# Nanobody variants against the regulatory protein MerR

The only cysteine in this sequence of MerR, a bacterial regulatory protein, lies in a loop at the site examined here, near helices bearing both hydrophobic and charged side chains.

Target sequence: MPTQKSDLIPIGEVANQLGITTRTIRYYEEIGLMGCPERLSGNTRMYGRPDILRLKFILKLKELGITLKEMQELAENFDVHNQDFATITPKLLDILDSHINKVDEKIAKLSSLRKEVVEYRARIVDILKGKTQPIQ

Starting nanobody (VHH): EVQLVESGGGLVQPGGSLTLSCAASGFLFRLFIMAWYRQAPGKKRELVAYIKRSGGASYMKSVKGRFTISRDNAKNSVYLQMNSLRAEDTAVYYCAALAPYGRAAYWGQGTLVTVSS

A model of the two together, with the target as the first chain:
Amino acid sequence: MPTQKSDLIPIGEVANQLGITTRTIRYYEEIGLMGCPERLSGNTRMYGRPDILRLKFILKLKELGITLKEMQELAENFDVHNQDFATITPKLLDILDSHINKVDEKIAKLSSLRKEVVEYRARIVDILKGKTQPIQ
Amino acid sequence: EVQLVESGGGLVQPGGSLTLSCAASGFLFRLFIMAWYRQAPGKKRELVAYIKRSGGASYMKSVKGRFTISRDNAKNSVYLQMNSLRAEDTAVYYCAALAPYGRAAYWGQGTLVTVSS
Repeated sequence: MPTQKSDLIPIGEVANQLGITTRTIRYYEEIGLMGCPERLSGNTRMYGRPDILRLKFILKLKELGITLKEMQELAENFDVHNQDFATITPKLLDILDSHINKVDEKIAKLSSLRKEVVEYRARIVDILKGKTQPIQ
Repeated sequence: EVQLVESGGGLVQPGGSLTLSCAASGFLFRLFIMAWYRQAPGKKRELVAYIKRSGGASYMKSVKGRFTISRDNAKNSVYLQMNSLRAEDTAVYYCAALAPYGRAAYWGQGTLVTVSS
């Protein structure tokens, strides 16, 4: 189906297309991640292609575990004078690197825990065979 | 209802100073980047300055060093201190609240600044 490039679509249809609630979209507007939408008769919020693309970007970052506060900080690195979206790239990379580091730390902790559980299990097996004194 | 109300415009001599004010209501002011735009007769509206939620400011080249944008989140207000005014600064000045990535979400009605001897 061709997208109606010049047409606005209502908040309910946007929510449906993106698999989120209208309440989520309104929240993003409230905390300043989205702009104020157009309103038609009946006071219905209407959204264009740039709004939908922004929502998709927000949802992708959320999927990667990036916080709403980090998204707000990212947006402040945008060069409004030159309208250059690429200016946020260094900050986005910093945020992603921070998240990768945190995940790596959790992986290391889980690996260490797994090793401890395996070693403790081995001690219990030895106790059952009578090879060593019980562990305290 | 969202409102942005500018004040402080007027007639001033070259080299003079003015302070523009913009009072905001009806939205979560502290969460928006705030901006001043201007439009001279027969010209397109241009971004003069903006101020981030954290207070970091950015200016167009022709006003850098002469204009200062500031905000007071407790008063829901943004200001533009204009010093060393020149005839080329004559314009209607508009307060705006920006959505992230530079799209203006809300506009004020404008206040006229005339720099003339």

All structures and outcomes were computed predictions, and nothing was measured in a lab. Residues are numbered sequentially along each chain, without an antibody scheme. Each variant was built on and compared with the baseline, the best design up to that point, and all mutations were in the binder.

1. Y106F removed a hydroxyl from CDR3 of the starting design, which had no reliable placement on the target. The mutation was predicted to impair binding. The variant could not be placed reliably either, so no contacts explained the loss.

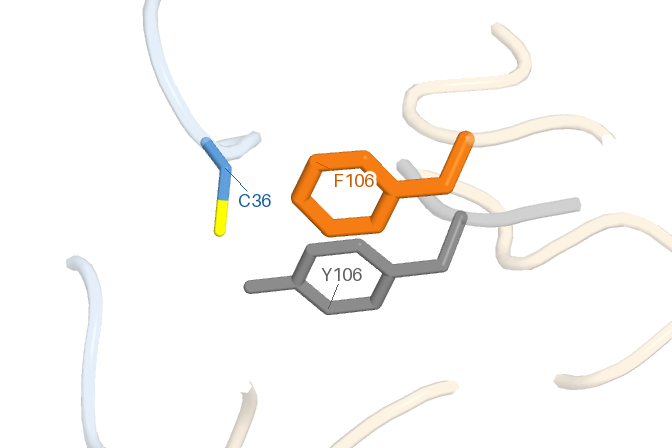
Y106F near target C36, with the old side chain in gray, the new one in orange and the target in blue. Only one of the repeated predictions is pictured each time, with dashes for its possible hydrogen bonds; a bond that most other predictions lack is treated as absent in the text.

2. L28F+Y50K+Y106H changed a residue in each CDR, none with known contacts. The modelled interface deteriorated. The pose remained uncertain, leaving the cause open, and the starting design stayed the baseline.

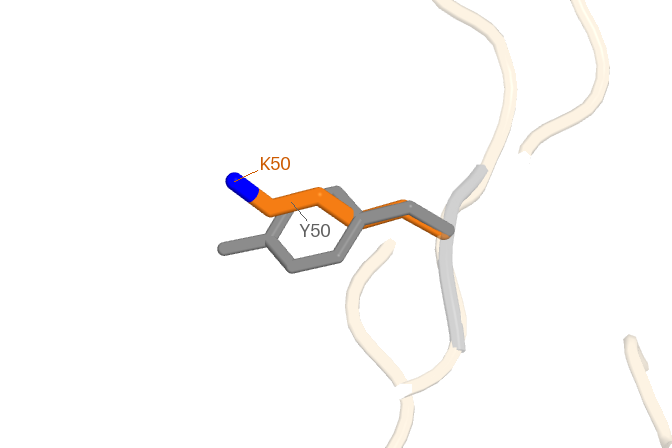
Y50K, with the old binder laid onto the new pose and no target residue close enough to draw.

3. L31Y+P100F+Y101F altered CDR1 and neighbouring positions in CDR3, again with no established contacts. The result was a predicted gain, and the variant became the baseline. A defined pose emerged, with binder Y31 against target I31. Binder F100 packed on target L33, R54, F57, I58, L74 and A75, while its backbone hydrogen-bonded to R54 and the G32 backbone. Binder F101 met target F57, F78, F85 and I88. The phenylalanines probably suited this largely hydrophobic surface, although no mutation was tested alone.

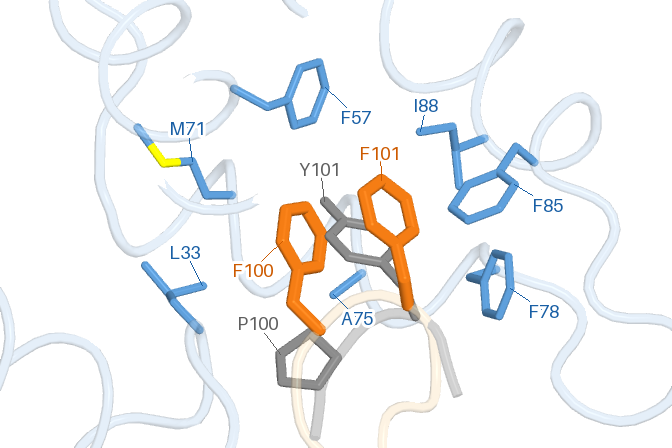
P100F and Y101F with target L33, F57, M71, A75, F78, F85 and I88.

4. F32N+S54K+R103W involved all three CDRs. Binder F32 had rested on target E30 and G32, and binder S54 had hydrogen-bonded to target E76. Binder R103 had formed a salt bridge with target D51, bonded to the C36 backbone and touched G35 and R54. A predicted loss followed. No dependable pose remained, perhaps because both aromatic packing and a charge pair had been removed.

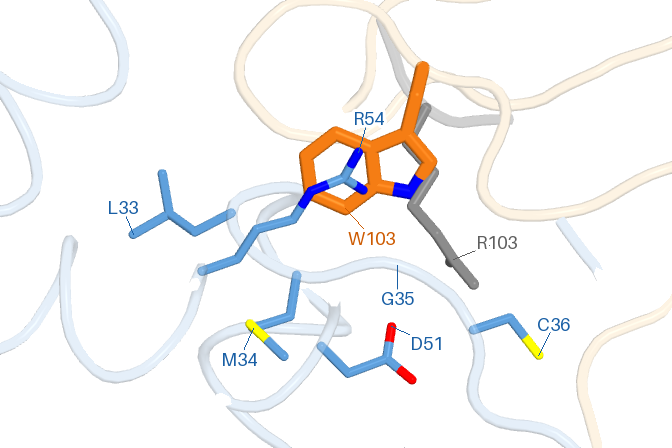
R103W with target L33, M34, G35, C36, D51 and R54.

5. L28R+A99T+G102M replaced binder L28, which lay on target E30, binder A99, which lay on target M34, and binder G102, which grazed target F78 and V80. The modelled interface deteriorated sharply. The placement became uncertain. Losing glycine may have restricted the shape of CDR3, but its effect could not be separated from the others.

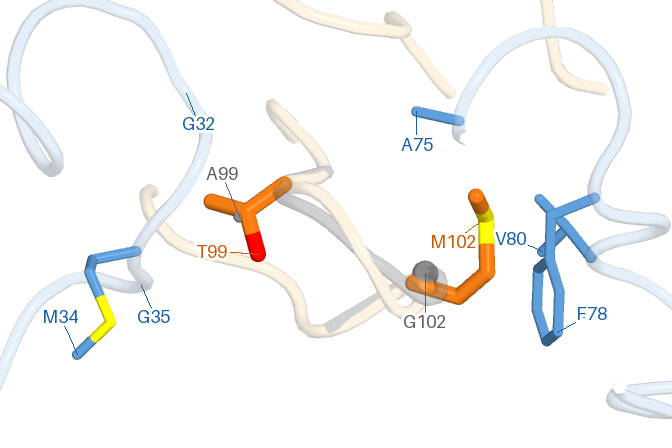
A99T and G102M with target G32, M34, G35, A75, F78 and V80.

6. F32N+Y59R+R103Q changed binder F32, packed on target E30 and G32, and binder R103, paired with target D51. It also changed CDR2 residue Y59, whose backbone bonded to target H81. The combination was predicted to impair binding, and it had no trustworthy pose. Neutral glutamine could not keep the salt bridge, though F32N, shared with variant 4, was an equally plausible cause.

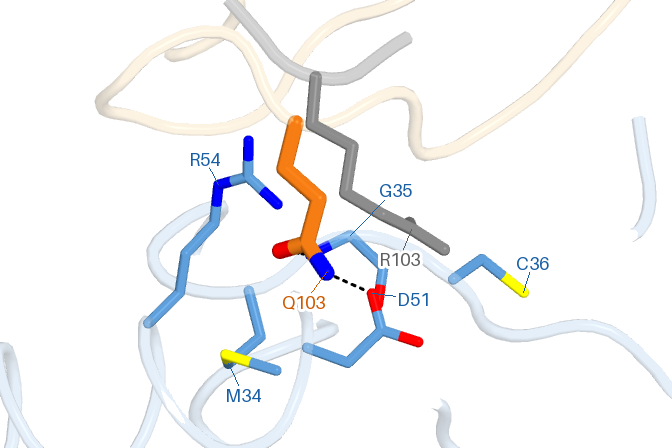
R103Q with target M34, G35, C36, D51 and R54.

7. F100M exchanged the CDR3 ring lying against target L33, R54, F57, I58, L74 and A75 for a flexible hydrophobic chain. The modelled interface improved, and the mutation was carried forward. Binder M100 kept the backbone hydrogen bonds and still packed on target L33, F57, I58 and A75. Binder L98 lost its packing on target V80, and binder R103 its bond to target C36. The contacts alone did not explain the gain; methionine may simply have fitted with less strain.

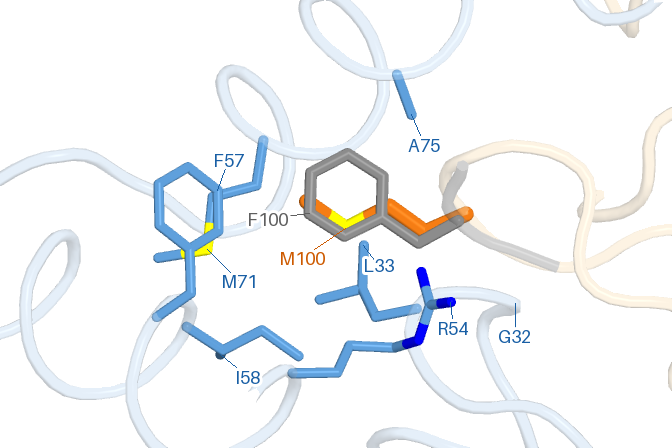
F100M with target G32, L33, R54, F57, I58, M71 and A75.

8. F32Q+K52H+A105Y replaced binder F32, on target E30 and G32, binder K52, which touched target E76 and bonded to its backbone, and binder A105, on target G35. The predicted loss was large. Binder H52 preserved the lysine's contacts, and Y105 added packing on target C36 and P37 and a hydrogen bond to D51. However, binder Q32 only brushed the target, binder R53 lost contacts with target E76, and binder R103 left target G35. These losses apparently outweighed the tyrosine's new contacts.

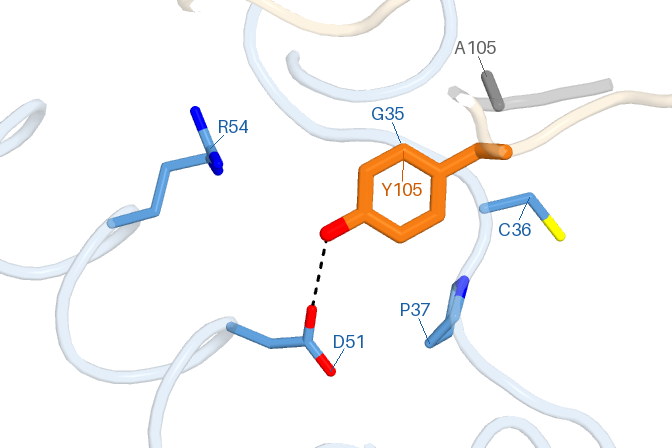
A105Y with target G35, C36, P37, D51 and R54.

9. Y31R+Y50F+F101A changed three aromatic residues. Binder Y31 had touched target I31, and binder Y50 had packed on target V80 and H81, bonding to the V80 backbone. Binder F101 had sat among target R54, F57, A75, F78, F85 and I88. The mutations were predicted to impair binding severely, and the pose was no longer defined. Stripping the ring from that hydrophobic cluster was a likely contributor, though it was not isolated.

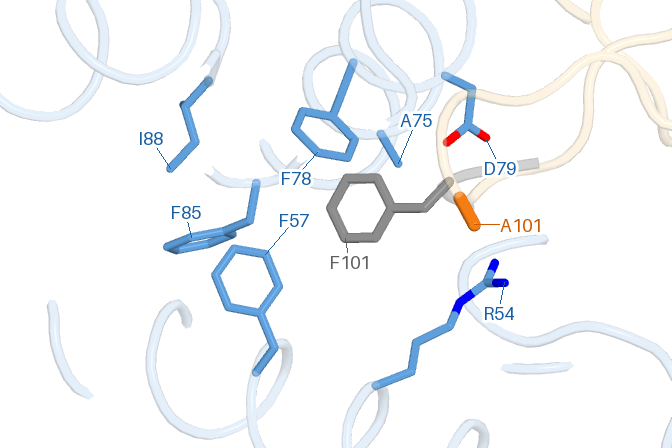
F101A with target R54, F57, A75, F78, F85 and I88.

10. Y31L+A99Y+M100W restored the starting leucine opposite target I31 and enlarged two CDR3 residues. Binder A99 had touched target G32 and M34, and binder M100 had packed on target L33, F57, I58 and A75. This set was predicted to improve binding and became the baseline. Binder L31 still met target I31, while Y99 lay along target E29 and G32 through C36, bonding to the C36 backbone. Binder W100 packed on target G32, L33, M71, Q72 and A75 and bonded to the I31 and G32 backbones. In CDR2, K52 gained bonds to the target backbone at A75 and F78, while R53 lost its contacts with target E76, including a salt bridge. Large rings with hydrogen-bond donors probably suited a loop whose glycines left its backbone accessible, but the credit belonged to the whole set.

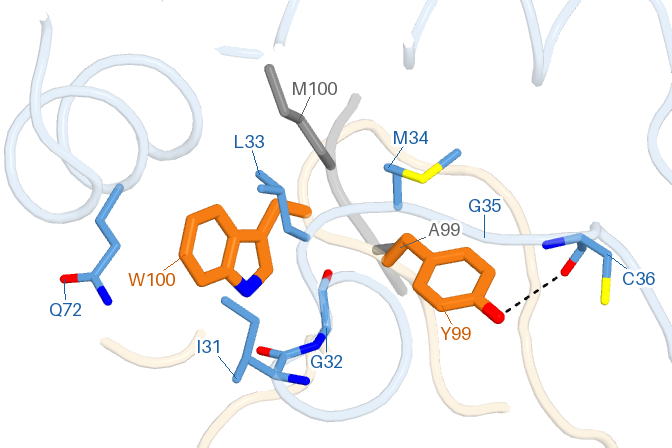
A99Y and M100W with target I31 through C36 and Q72.

11. K52W replaced the CDR2 lysine that bonded to the backbone of target A75, E76 and F78. The modelled interface deteriorated greatly, and the binder had no convincing placement. The lysine's charged amine probably capped carbonyls at the end of a target helix, which a bulky indole could not do in the same way.

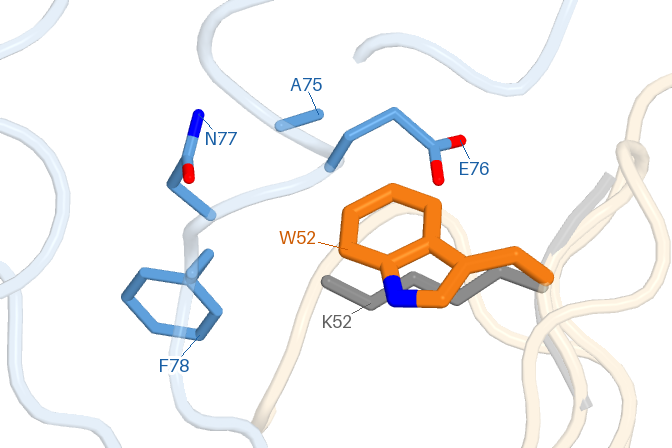
K52W laid onto the earlier design's pose, with target A75, E76, N77 and F78.

12. R103I removed the CDR3 arginine that paired with target D51 and packed on P37 and the like-charged R54. This single mutation brought a large predicted loss and an unresolved pose. The salt bridge probably outweighed any repulsion from target R54, consistent with the losses in variants carrying tryptophan or glutamine here.

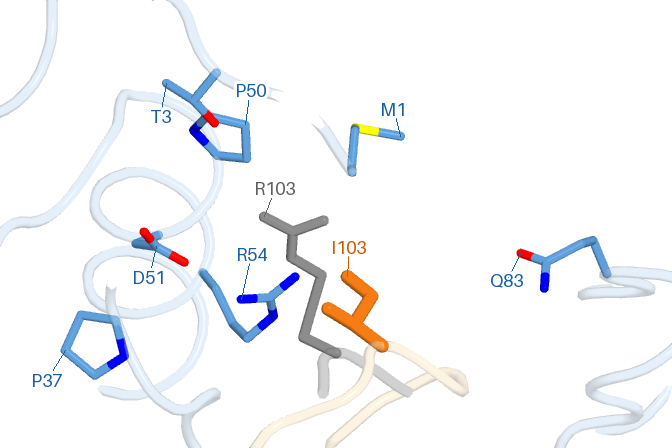
R103I with target residues including P37, P50, D51, R54 and Q83.

13. F32R+Y50E+F101M replaced the binder rings lying, respectively, on target E30 and G32, on V80 and H81, and on L74, A75, F78 and F85. Binding was predicted to be greatly impaired. With no reliable pose, new contacts could not be assigned. Losing aromatic packing at several patches together may have been responsible.

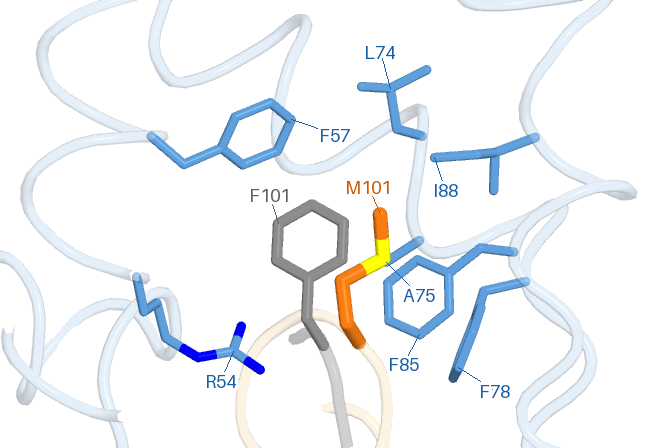
F101M with target R54, F57, L74, A75, F78, F85 and I88.

14. I33P put proline at a CDR1 position that only skimmed target V80. The modelled interface deteriorated. Binder P33 made no consistent contact. Although binder F32 gained packing on target I31, binder Y50 lost target H81, and binder K52 lost its bonds to target A75 and F78. Proline may have distorted the backbone and shifted the neighbouring CDR2.

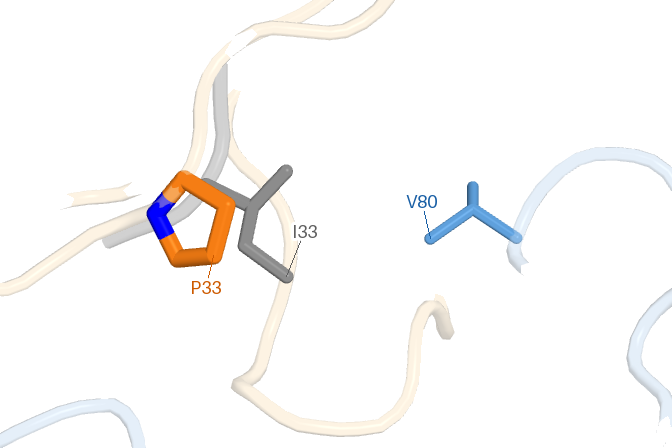
I33P with target V80.

15. F32L+Y50K+Y99L changed binder F32, on target E30 and G32, binder Y50, on target V80 and H81, and binder Y99, which covered the target loop up to C36. A large predicted loss resulted, and the pose became uncertain. Leucine could not reproduce the tyrosine's hydrogen bond to target C36, one of several possible causes.

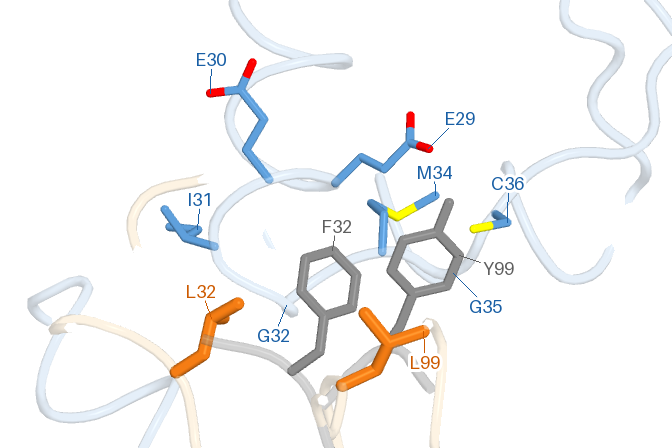
F32L and Y99L with target E29, E30, I31, G32, M34, G35 and C36.

16. W100T shrank the CDR3 residue that spanned from the target backbone at I31 and G32 to the helix carrying M71, Q72 and A75. It was predicted to impair binding markedly, leaving no well-defined pose. Threonine was probably too short and polar for a space that phenylalanine, methionine and tryptophan had each occupied.

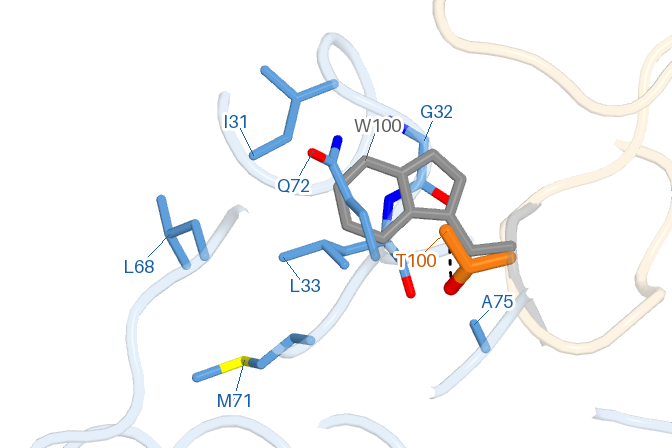
W100T with target I31, G32, L33, L68, M71, Q72 and A75.

17. L28K+Y50M+L98Y replaced binder L28 and L98, in marginal contact with target E30 and V80 respectively, and binder Y50, packed on target V80 and H81. The modelled interface deteriorated steeply. The binder could not be placed with confidence, so loss of the ring at position 50 and crowding at 98 remained only possible explanations.

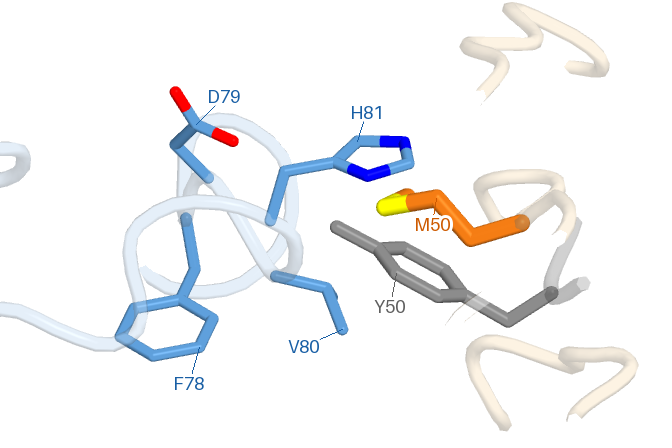
Y50M with target F78, D79, V80 and H81.

Variant 10 was the best design overall, with a confidently modelled interface and a large predicted gain over the start, from which it differed by A99Y+P100W+Y101F.

Final sequence: EVQLVESGGGLVQPGGSLTLSCAASGFLFRLFIMAWYRQAPGKKRELVAYIKRSGGASYMKSVKGRFTISRDNAKNSVYLQMNSLRAEDTAVYYCAALYWFGRAAYWGQGTLVTVSS

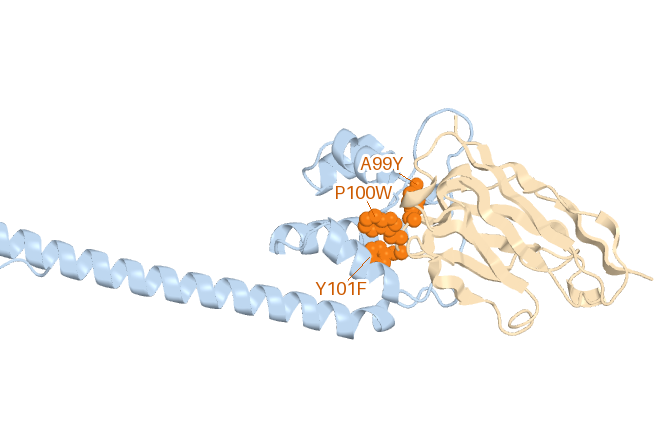
The final complex, with the target in pale blue, the binder in pale orange and side chains that differ from the start as orange spheres.

Against MerR, the predictions favored an interface centred on large, mostly hydrophobic CDR3 side chains. Binder Y99 covered the target loop from G32 to C36, W100 bridged that loop and the target helix around A75, and F101 met the hydrophobic patch around target F78 and F85. They also favored two positive binder residues, each supported by a single mutation: K52 at the target backbone near E76, and R103 opposite target D51. Aromatic F32 and Y50 on the binder supplied flanking contacts, although these were only ever changed alongside other positions. The predictions disfavored a small polar residue at binder position 100, loss of the charge at 52 or 103, proline at 33, and combinations that removed the rings at 32, 50, 99 or 101.